Side-chain replacements in a minibinder for phosphoribosyl-dephospho-CoA transferase

The target is phosphoribosyl-dephospho-CoA transferase from Streptosporangiaceae.

Target sequence: MAVTMAVTMAVTMKATTRPHDLLRLTGSAALGTVLTTVLPHWARASLTACPWVVVRRAPHPPGLIPVGVRGPGRSRRHAMFVPAGSVVLRVSPEELAGRRPRLSRLAATVSAVAVRLADEMGGEAVWGPVGSVGFELATGHPATHPESDLDLLIRAPHRIEPATAARLAAALTALPSVVDCQLETPCGGISLNEWAGGRRPVMARTCDGPELVDDPWARG

Starting binder sequence: STEGMTKEQIAELVKENLRGFLKAFKEGNEKDEDKYSQRFNQSLEDYAKKIRNNEEWFKLFAELEKIA

Structure prediction before any mutation:
């Protein structure tokens, strides 16, 4: 039963689930597989208080989604797998781009990012906050503090010219918050700043781990 | 680290990590709970890199269910 359900749900959820998506899980009873039994007491408590997880890039069994659980405190994380059938809601970063962060400095930064991306990449640019800002916007649970940076994801299925990347990177340095921007490319997640800087190869974060690539769009 | 291990060796490591976690969980050893849960999930990732079909997953999960 558990194996059959996991395989069935993998086909459904894998087709629509991407790294950095936020997933709301059912109650702990729906996590009744051996894989969800391997869960430290603190991570179980975290999911009870806030049943949201962040999709990771990782190799994974069929029917299971690799995720991270945010812990209590500033930086505690637990990597695990959840059955696709335990997911009741999926929120992508781009759905959060129009939401207002609680802290006004971050809200001003998100608004300015929208303008700068439209200027450099056109109104069709697909982007959104990730990290603590994204988590807080999706879940309503506090995750930002007065010194939080803005972590940003841009969906970049098509090559971004280095000159365009350089203009965007420069524009982001002028904003009220530090912006850490990742480009989601066919080869994986890459740093905007690294791509803009012109040095090759660049580091791509892939499902199988970090890889050095010359052209993040070569895969197609 | 599973570099150089066969998929059978990694499958055994997954089972060892499950046993380590269950022991730590029963004893309330928070440090070892973290250690073995992380190792368990990492070894499953490593196994996923080496297998090619669902039957191998079904066999591993059946073995894990017997341990849990």
């Amino acid at each position: 039963m558990a194996v059959t359900m996991a395989v069935t749900m993998a086909v459904t959820m894998k087709a629509t689930t991407r790294p950095h998506d936020l997933l709301r899980l059912t109650g702990s009873a729906a996590l009744g597989t051996v894989l969800t039994t391997v869960l430290p007491h603190w991570a179980r408590a975290s999911l009870t208080a806030c049943p949201w997880v962040v999709v990771r890039r990782a190799p994974h069994p069929p029917g299971l989604i690799p995720v991270g659980v945010r812990g209590p405190g500033r930086s505690r994380r637990h990597a695990m797998f959840v059955p696709a059938g335990s997911v009741v809601l999926r929120v992508s970063p781009e759905e959060l781009a129009g939401r207002r962060p609680r802290l006004s400095r971050l809200a001003a930064t998100v608004s300015a990012v929208a303008v700068r991306l439209a200027d450099e990449m056109g109104g069709e640019a697909v982007w959104g906050p990730v990290g603590s800002v994204g988590f807080e916007l999706a879940t309503g649970h506090p995750a930002t503090h007065p010194e939080s940076d803005l972590d940003l994801l841009i969906r970049a299925p098509h090559r971004i010219e280095p000159a365009t990347a350089a203009r965007l990177a420069a524009a982001l340095t002028a904003l009220p918050s530090v912006v850490d921007c990742q480009l989601e490319t066919p080869c994986g997640g890459i740093s905007l700043n690294e791509w803009a800087g012109g040095r090759r190869p660049v580091m791509a974060r892939t499902c199988d781990g970090p890889e050095l690539v010359d052209d993040p769009w070569a895969r197609g | 680290s599973t570099e150089g291990m066969t998929k059978e060796q990694i499958a055994e490591l997954v089972k060892e990590n499950l046993r380590g976690f269950l022991k730590a969980f029963k004893e309330g050893n928070e440090k070892d709970e973290d250690k073995y849960s992380q190792r368990f999930n990492q070894s499953l990732e490593d196994y996923a890199k080496k297998i090619r079909n669902n039957e191998e997953w079904f066999k591993l999960f059946a073995e894990l269910e017997k341990i849990a």

All structures and binding outcomes here are computed predictions, and none has been measured in an experiment.

What does Ala48Trp, in the binder's second helix, do to the starting design?

Result: The variant ranks higher and becomes the running best. Alanine touches the target's Pro59 and His60. Tryptophan keeps these contacts, extends along the loop to Pro61 and Pro62, and hydrogen-bonds to the His60 backbone. Its broad ring probably suits this proline-rich surface. Nearby, binder Arg52 gains a salt bridge to target Asp208.

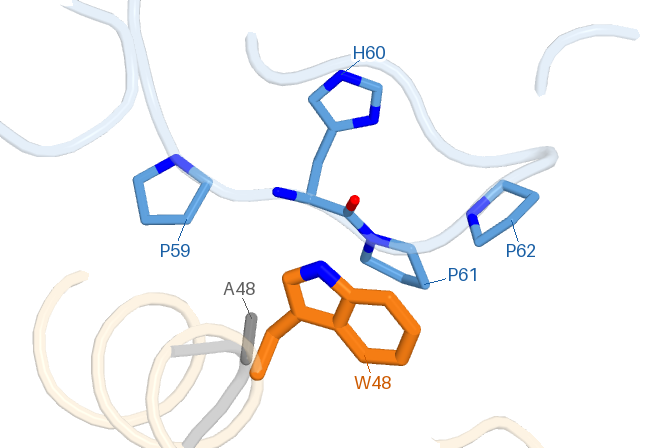
Ala48Trp, with the old side chain in gray, the new one in orange, and target Pro59, His60, Pro61 and Pro62 in blue. In every panel, a dashed line is a polar contact in that particular model; the text goes by what most predictions agree on, which may be fewer bonds.

With Trp48 in place, how does Leu18Gln/Ala68Leu fare, altering the first helix and the binder's tail?

Result: The ranking is about the same, and neither replacement is kept. Binder position 18 only grazes the target before and after. Leu68 settles against target Thr37, but binder Glu65 loses its hydrogen bond to the backbone of target Val34, so gains and losses may cancel.

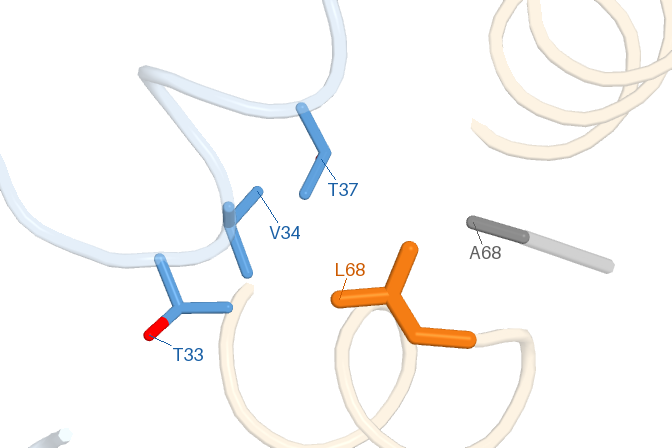
Ala68Leu beside target Thr33, Val34 and Thr37.

What comes of Asn41Trp, in the middle of the second helix?

Result: It ranks about level with the running best, so Asn41 stays. Asparagine rests on target Ala79, while tryptophan also reaches Leu35, Val38, Met80 and Phe81 and hydrogen-bonds to His78 and the Val38 backbone. Binder Glu45, however, comes away from target Ala58 and Pro59. A richer set of contacts at one position need not improve the whole design.

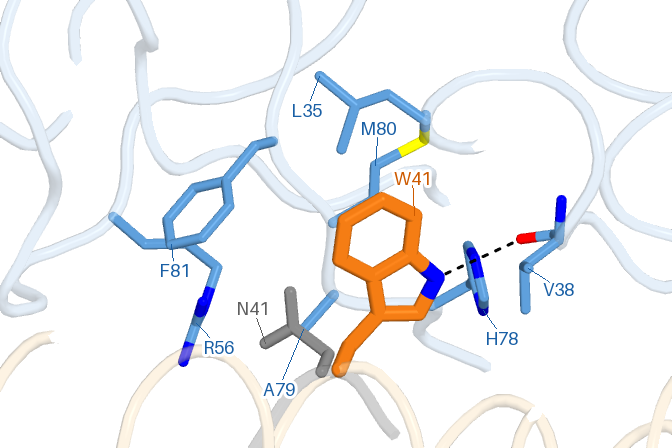
Asn41Trp among target Leu35, Val38, His78, Ala79, Met80 and Phe81.

How does the complex respond to Phe21Arg/Glu45Val, in the first and second helices?

Result: The pair ranks far worse and is dropped. Binder Phe21 lies on the target's nonpolar Val38, Leu39 and Pro40. Arginine finds backbone hydrogen bonds there, but leaves Pro40 and brings its positive charge close to target Arg44. Binder Val45 cannot keep the salt bridge to target Arg56. Either replacement could account for the fall.

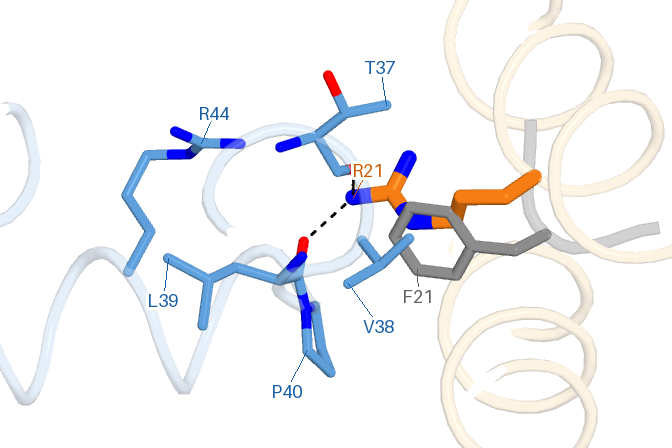
Phe21Arg with target Thr37, Val38, Leu39, Pro40 and Arg44.

Where does Glu33Thr/Asn54Met, in the second and third helices, place the design?

Result: Its rank hardly moves, and the running best stands. Binder Glu33 lies against target Pro40 and His41, hydrogen-bonding to the histidine's side chain and backbone, and threonine gives up those bonds. Binder Met54 gains packing against target Pro61 and Pro62. This may compensate, though the two effects cannot be separated.

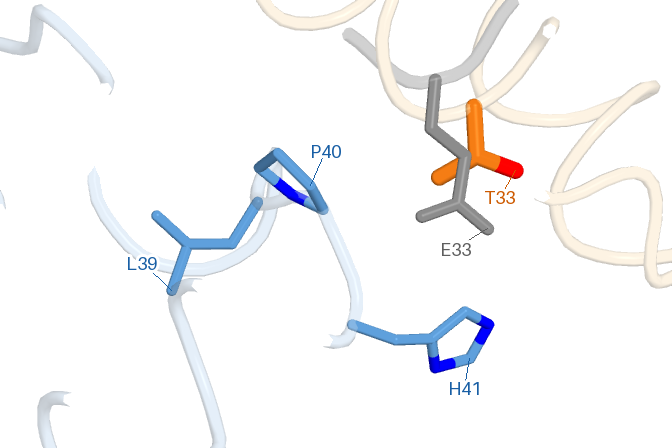
Glu33Thr near target Leu39, Pro40 and His41.

What follows from Lys49His, near the end of the second helix?

Result: This variant ranks lower. Both side chains touch target Pro59 and Asp208, but only lysine hydrogen-bonds to the Asp208 backbone. Histidine is shorter and mostly uncharged, which probably makes it a poorer partner for this acidic spot.

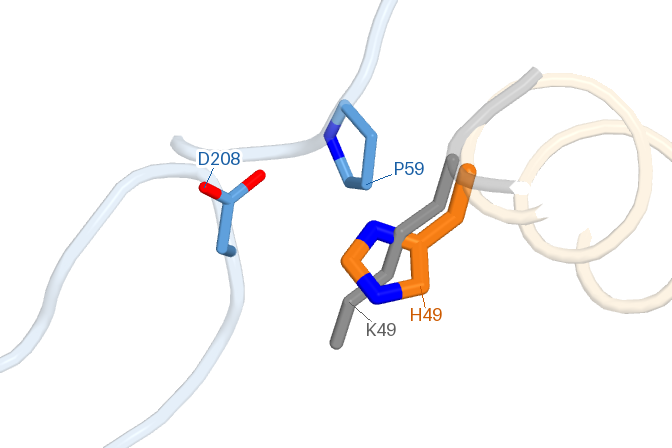
Lys49His beside target Pro59 and Asp208.

And Arg52Tyr, in the binder loop just beyond that helix?

Result: The replacement is predicted to destabilize the complex. Arginine forms a salt bridge with target Asp208, which the neutral tyrosine only brushes. Losing the charge pair is the likely cost.

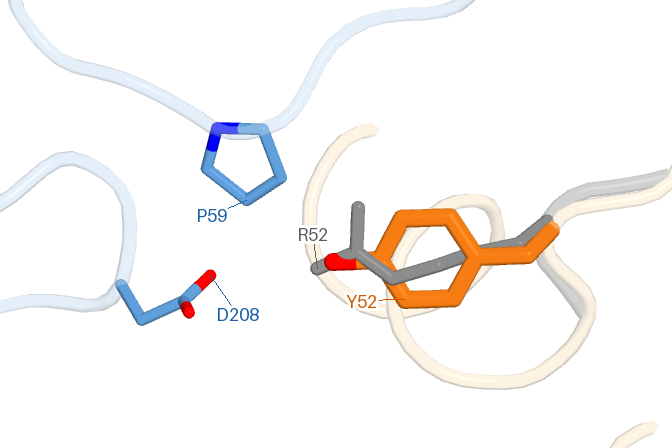
Arg52Tyr with target Pro59 and Asp208.

How does Phe21Leu, exchanging one hydrophobic side chain for another, compare with the running best?

Result: It ranks far lower. Leucine holds on to target Val38 but no longer reaches Leu39 or Pro40. Binder Phe25 shifts onto that patch, leaving target His41 and Arg44. Since the arginine variant also fares badly, the site seems to need the size and flat shape of the aromatic ring.

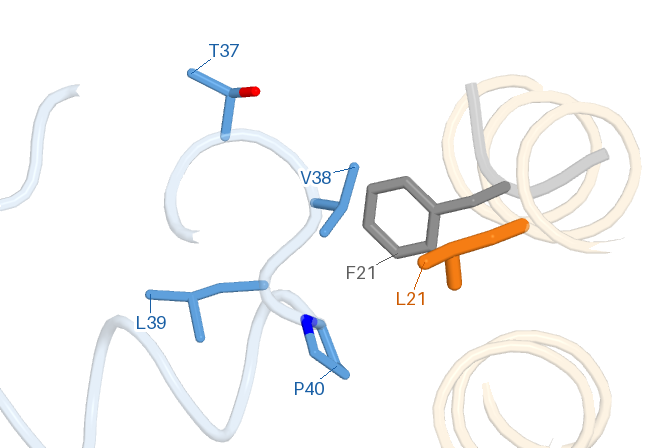
Phe21Leu next to target Thr37, Val38, Leu39 and Pro40.

What is the effect of Asp34Glu, which lengthens an acidic side chain in the second helix?

Result: The design ranks worse. Either acid hydrogen-bonds to target Trp42, so that contact does not explain the difference. Elsewhere, binder Glu30 loses its salt bridge to target Arg76, and binder Glu45 leaves target Ala58 and Pro59. Accommodating the longer chain may shift the helix.

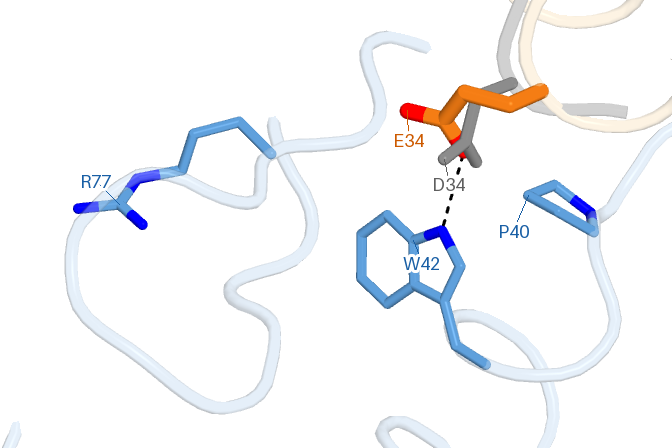
Asp34Glu with target Pro40, Trp42 and Arg77.

What about shortening an acidic side chain in the same helix, with Glu45Asp?

Result: This is predicted to destabilize the complex greatly. Glutamate pairs with target Arg56 and lies across Ala58, Pro59 and Phe81, whereas aspartate scarcely reaches Arg56 or Phe81. Binder Lys49 also loses its hold on target Asp208. The charge is unchanged, so reach appears to be what matters.

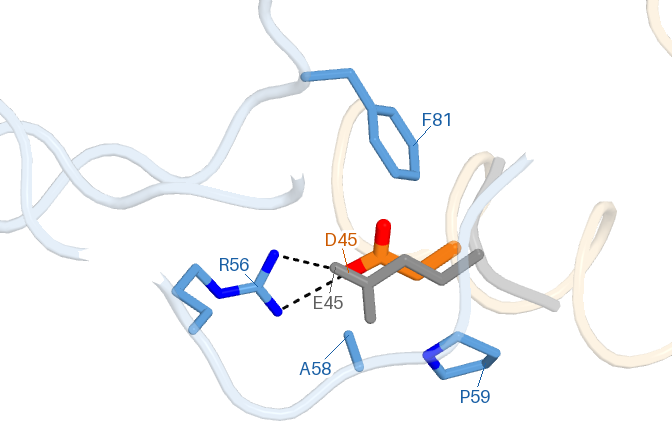
Glu45Asp with target Arg56, Ala58, Pro59 and Phe81.

How does Asp34Met, a change from acidic to nonpolar, turn out?

Result: It ranks lower, and Asp34 remains. Methionine trades the hydrogen bond to target Trp42 for packing against it, and binder Glu45 again leaves target Ala58 and Pro59. Both longer side chains tried at binder position 34 rank below aspartate, suggesting that a short hydrogen-bonding group fits better.

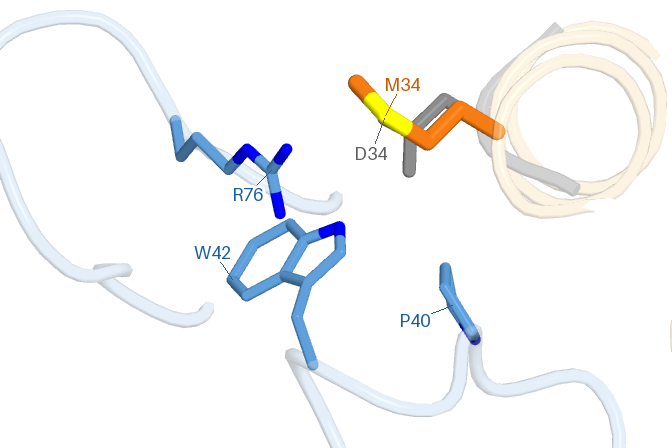
Asp34Met beside target Pro40, Trp42 and Arg76.

What happens with Phe40Val/Trp57Tyr, in the second and third helices?

Result: The variant ranks far worse. The replaced residues keep their partners, target Val38 for position 40 and target Pro61 and Leu64 for position 57, so these contacts explain little. Binder Leu44 does lose target Phe81, and binder Lys49 loses its hydrogen bond to target Asp208. Smaller side chains may loosen the surrounding packing, but neither can be blamed alone.

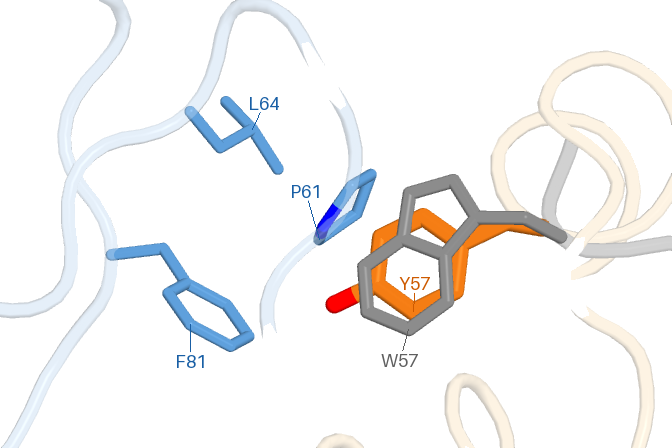
Trp57Tyr near target Pro61, Leu64 and Phe81.

Does Ala68Val, at the binder's tail, move the ranking?

Result: There is essentially no change, and alanine is retained. Valine sits against target Val34 and Thr37, which alanine only skims. Packing at a chain end, where residues tend to be mobile, may be worth little.

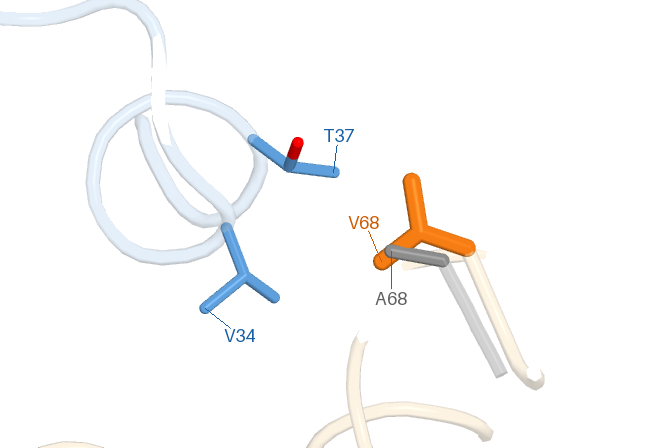
Ala68Val beside target Val34 and Thr37.

What does a charge at the same position do, in Ala68Glu?

Result: It too ranks about the same and is not kept. Glutamate makes no lasting contact with the target. With leucine, valine and glutamate variants all coming out level, binder position 68 appears to contribute little.

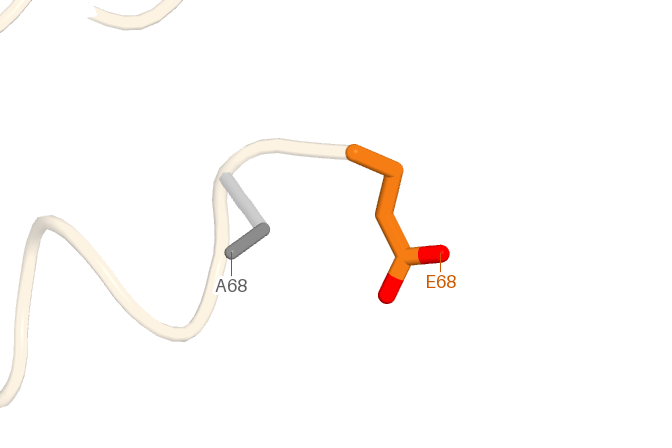
Ala68Glu, with the old binder laid onto the new pose and no target residue close enough to be drawn.

How does Leu44Met/Phe61Leu, in the second and third helices, compare?

Result: The pair is predicted to stabilize the complex and joins Trp48 in the running best. Binder position 44 switches from target Phe81 to Leu35, while position 61 gives up target Val34 and stays on Leu35. Binder Phe40 now reaches target Leu35 as well, and binder Glu65 gains target Thr33. The nonpolar side chains probably fit more snugly around Leu35, an effect that belongs to the two replacements together.

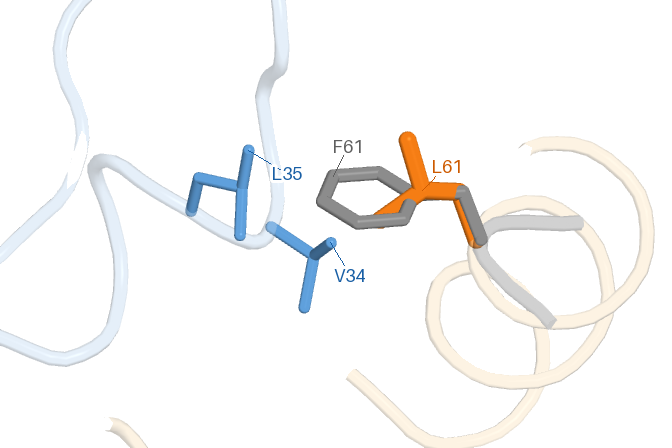
Phe61Leu with target Val34 and Leu35.

From this running best, what does Met44Leu/Trp57Phe do?

Result: The rank is little changed, so Met44 and Trp57 stay. Binder Leu44 returns to target Phe81, and binder Phe40 loses target Leu35. Phe57 covers target Pro61 and Leu64 as tryptophan does. Methionine may therefore be dispensable, although the replacement at binder position 57 could be masking a loss.

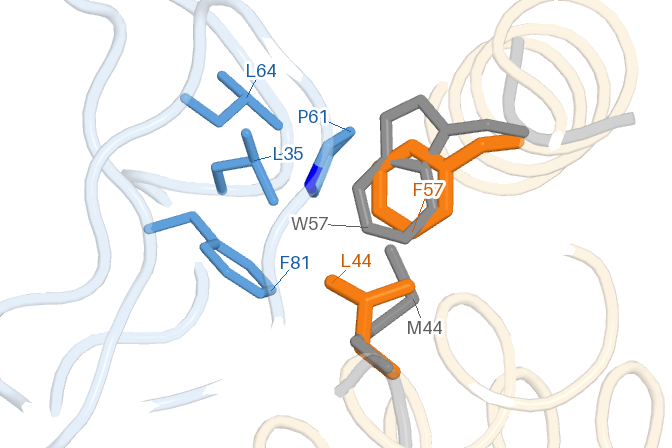
Met44Leu/Trp57Phe with target Leu35, Pro61, Leu64 and Phe81.

What is the outcome of Glu33Pro, early in the second helix?

Result: It ranks far lower. The binder cannot be placed on the target with confidence, so there are no reliable contacts to compare. Proline cannot make glutamate's hydrogen bonds to target His41, but the Thr33 variant also lacks them and holds its rank. A plausible further cause is that proline, having no backbone amide hydrogen, disrupts the helix.

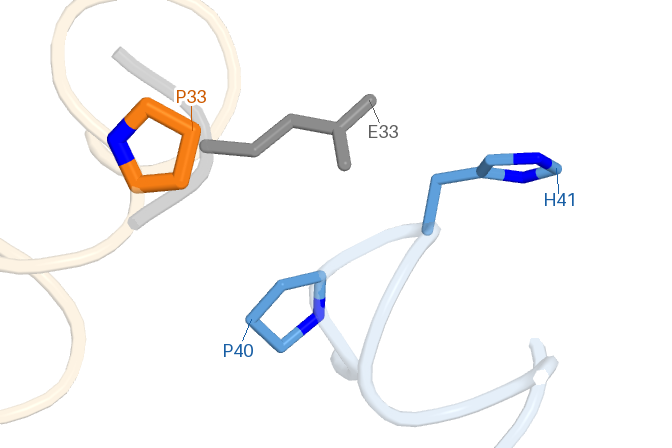
Glu33Pro with target Pro40 and His41.

The best design overall carries Leu44Met/Ala48Trp/Phe61Leu. It ranks far better than the start, and its interface is predicted with confidence.

Final binder sequence: STEGMTKEQIAELVKENLRGFLKAFKEGNEKDEDKYSQRFNQSMEDYWKKIRNNEEWFKLLAELEKIA

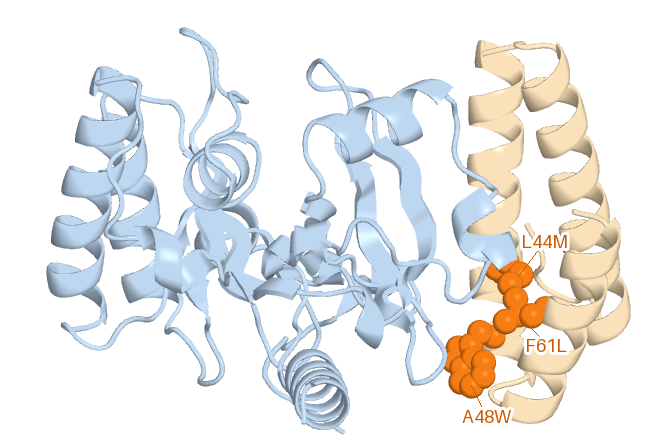
The whole final complex, with the target in pale blue, the binder in pale orange, and the side chains that differ from the start as orange spheres.

The predictions favor a binder with aromatic rings on the target's proline-containing loops: Trp48 along target Pro59 to Pro62, and Phe21 over target Val38 to Pro40. Around target Leu35 they favor a nonpolar cluster of binder Phe40, Met44 and Leu61, with binder Trp57 on target Pro61 and Leu64, though the binder pairing of Leu44 and Phe57 does about as well.

The polar positions call for particular lengths and charges. The favored binder residues are a long, acidic Glu45 for target Arg56, a short Asp34 for target Trp42, and positive Lys49 and Arg52 for target Asp208. Extra bulk at binder positions 41 and 68 brings no predicted gain. The predictions argue against losing the ring at 21, shortening 45, lengthening 34, removing the charge at 49 or 52, shrinking 40 and 57 together, or putting proline into the helix at 33.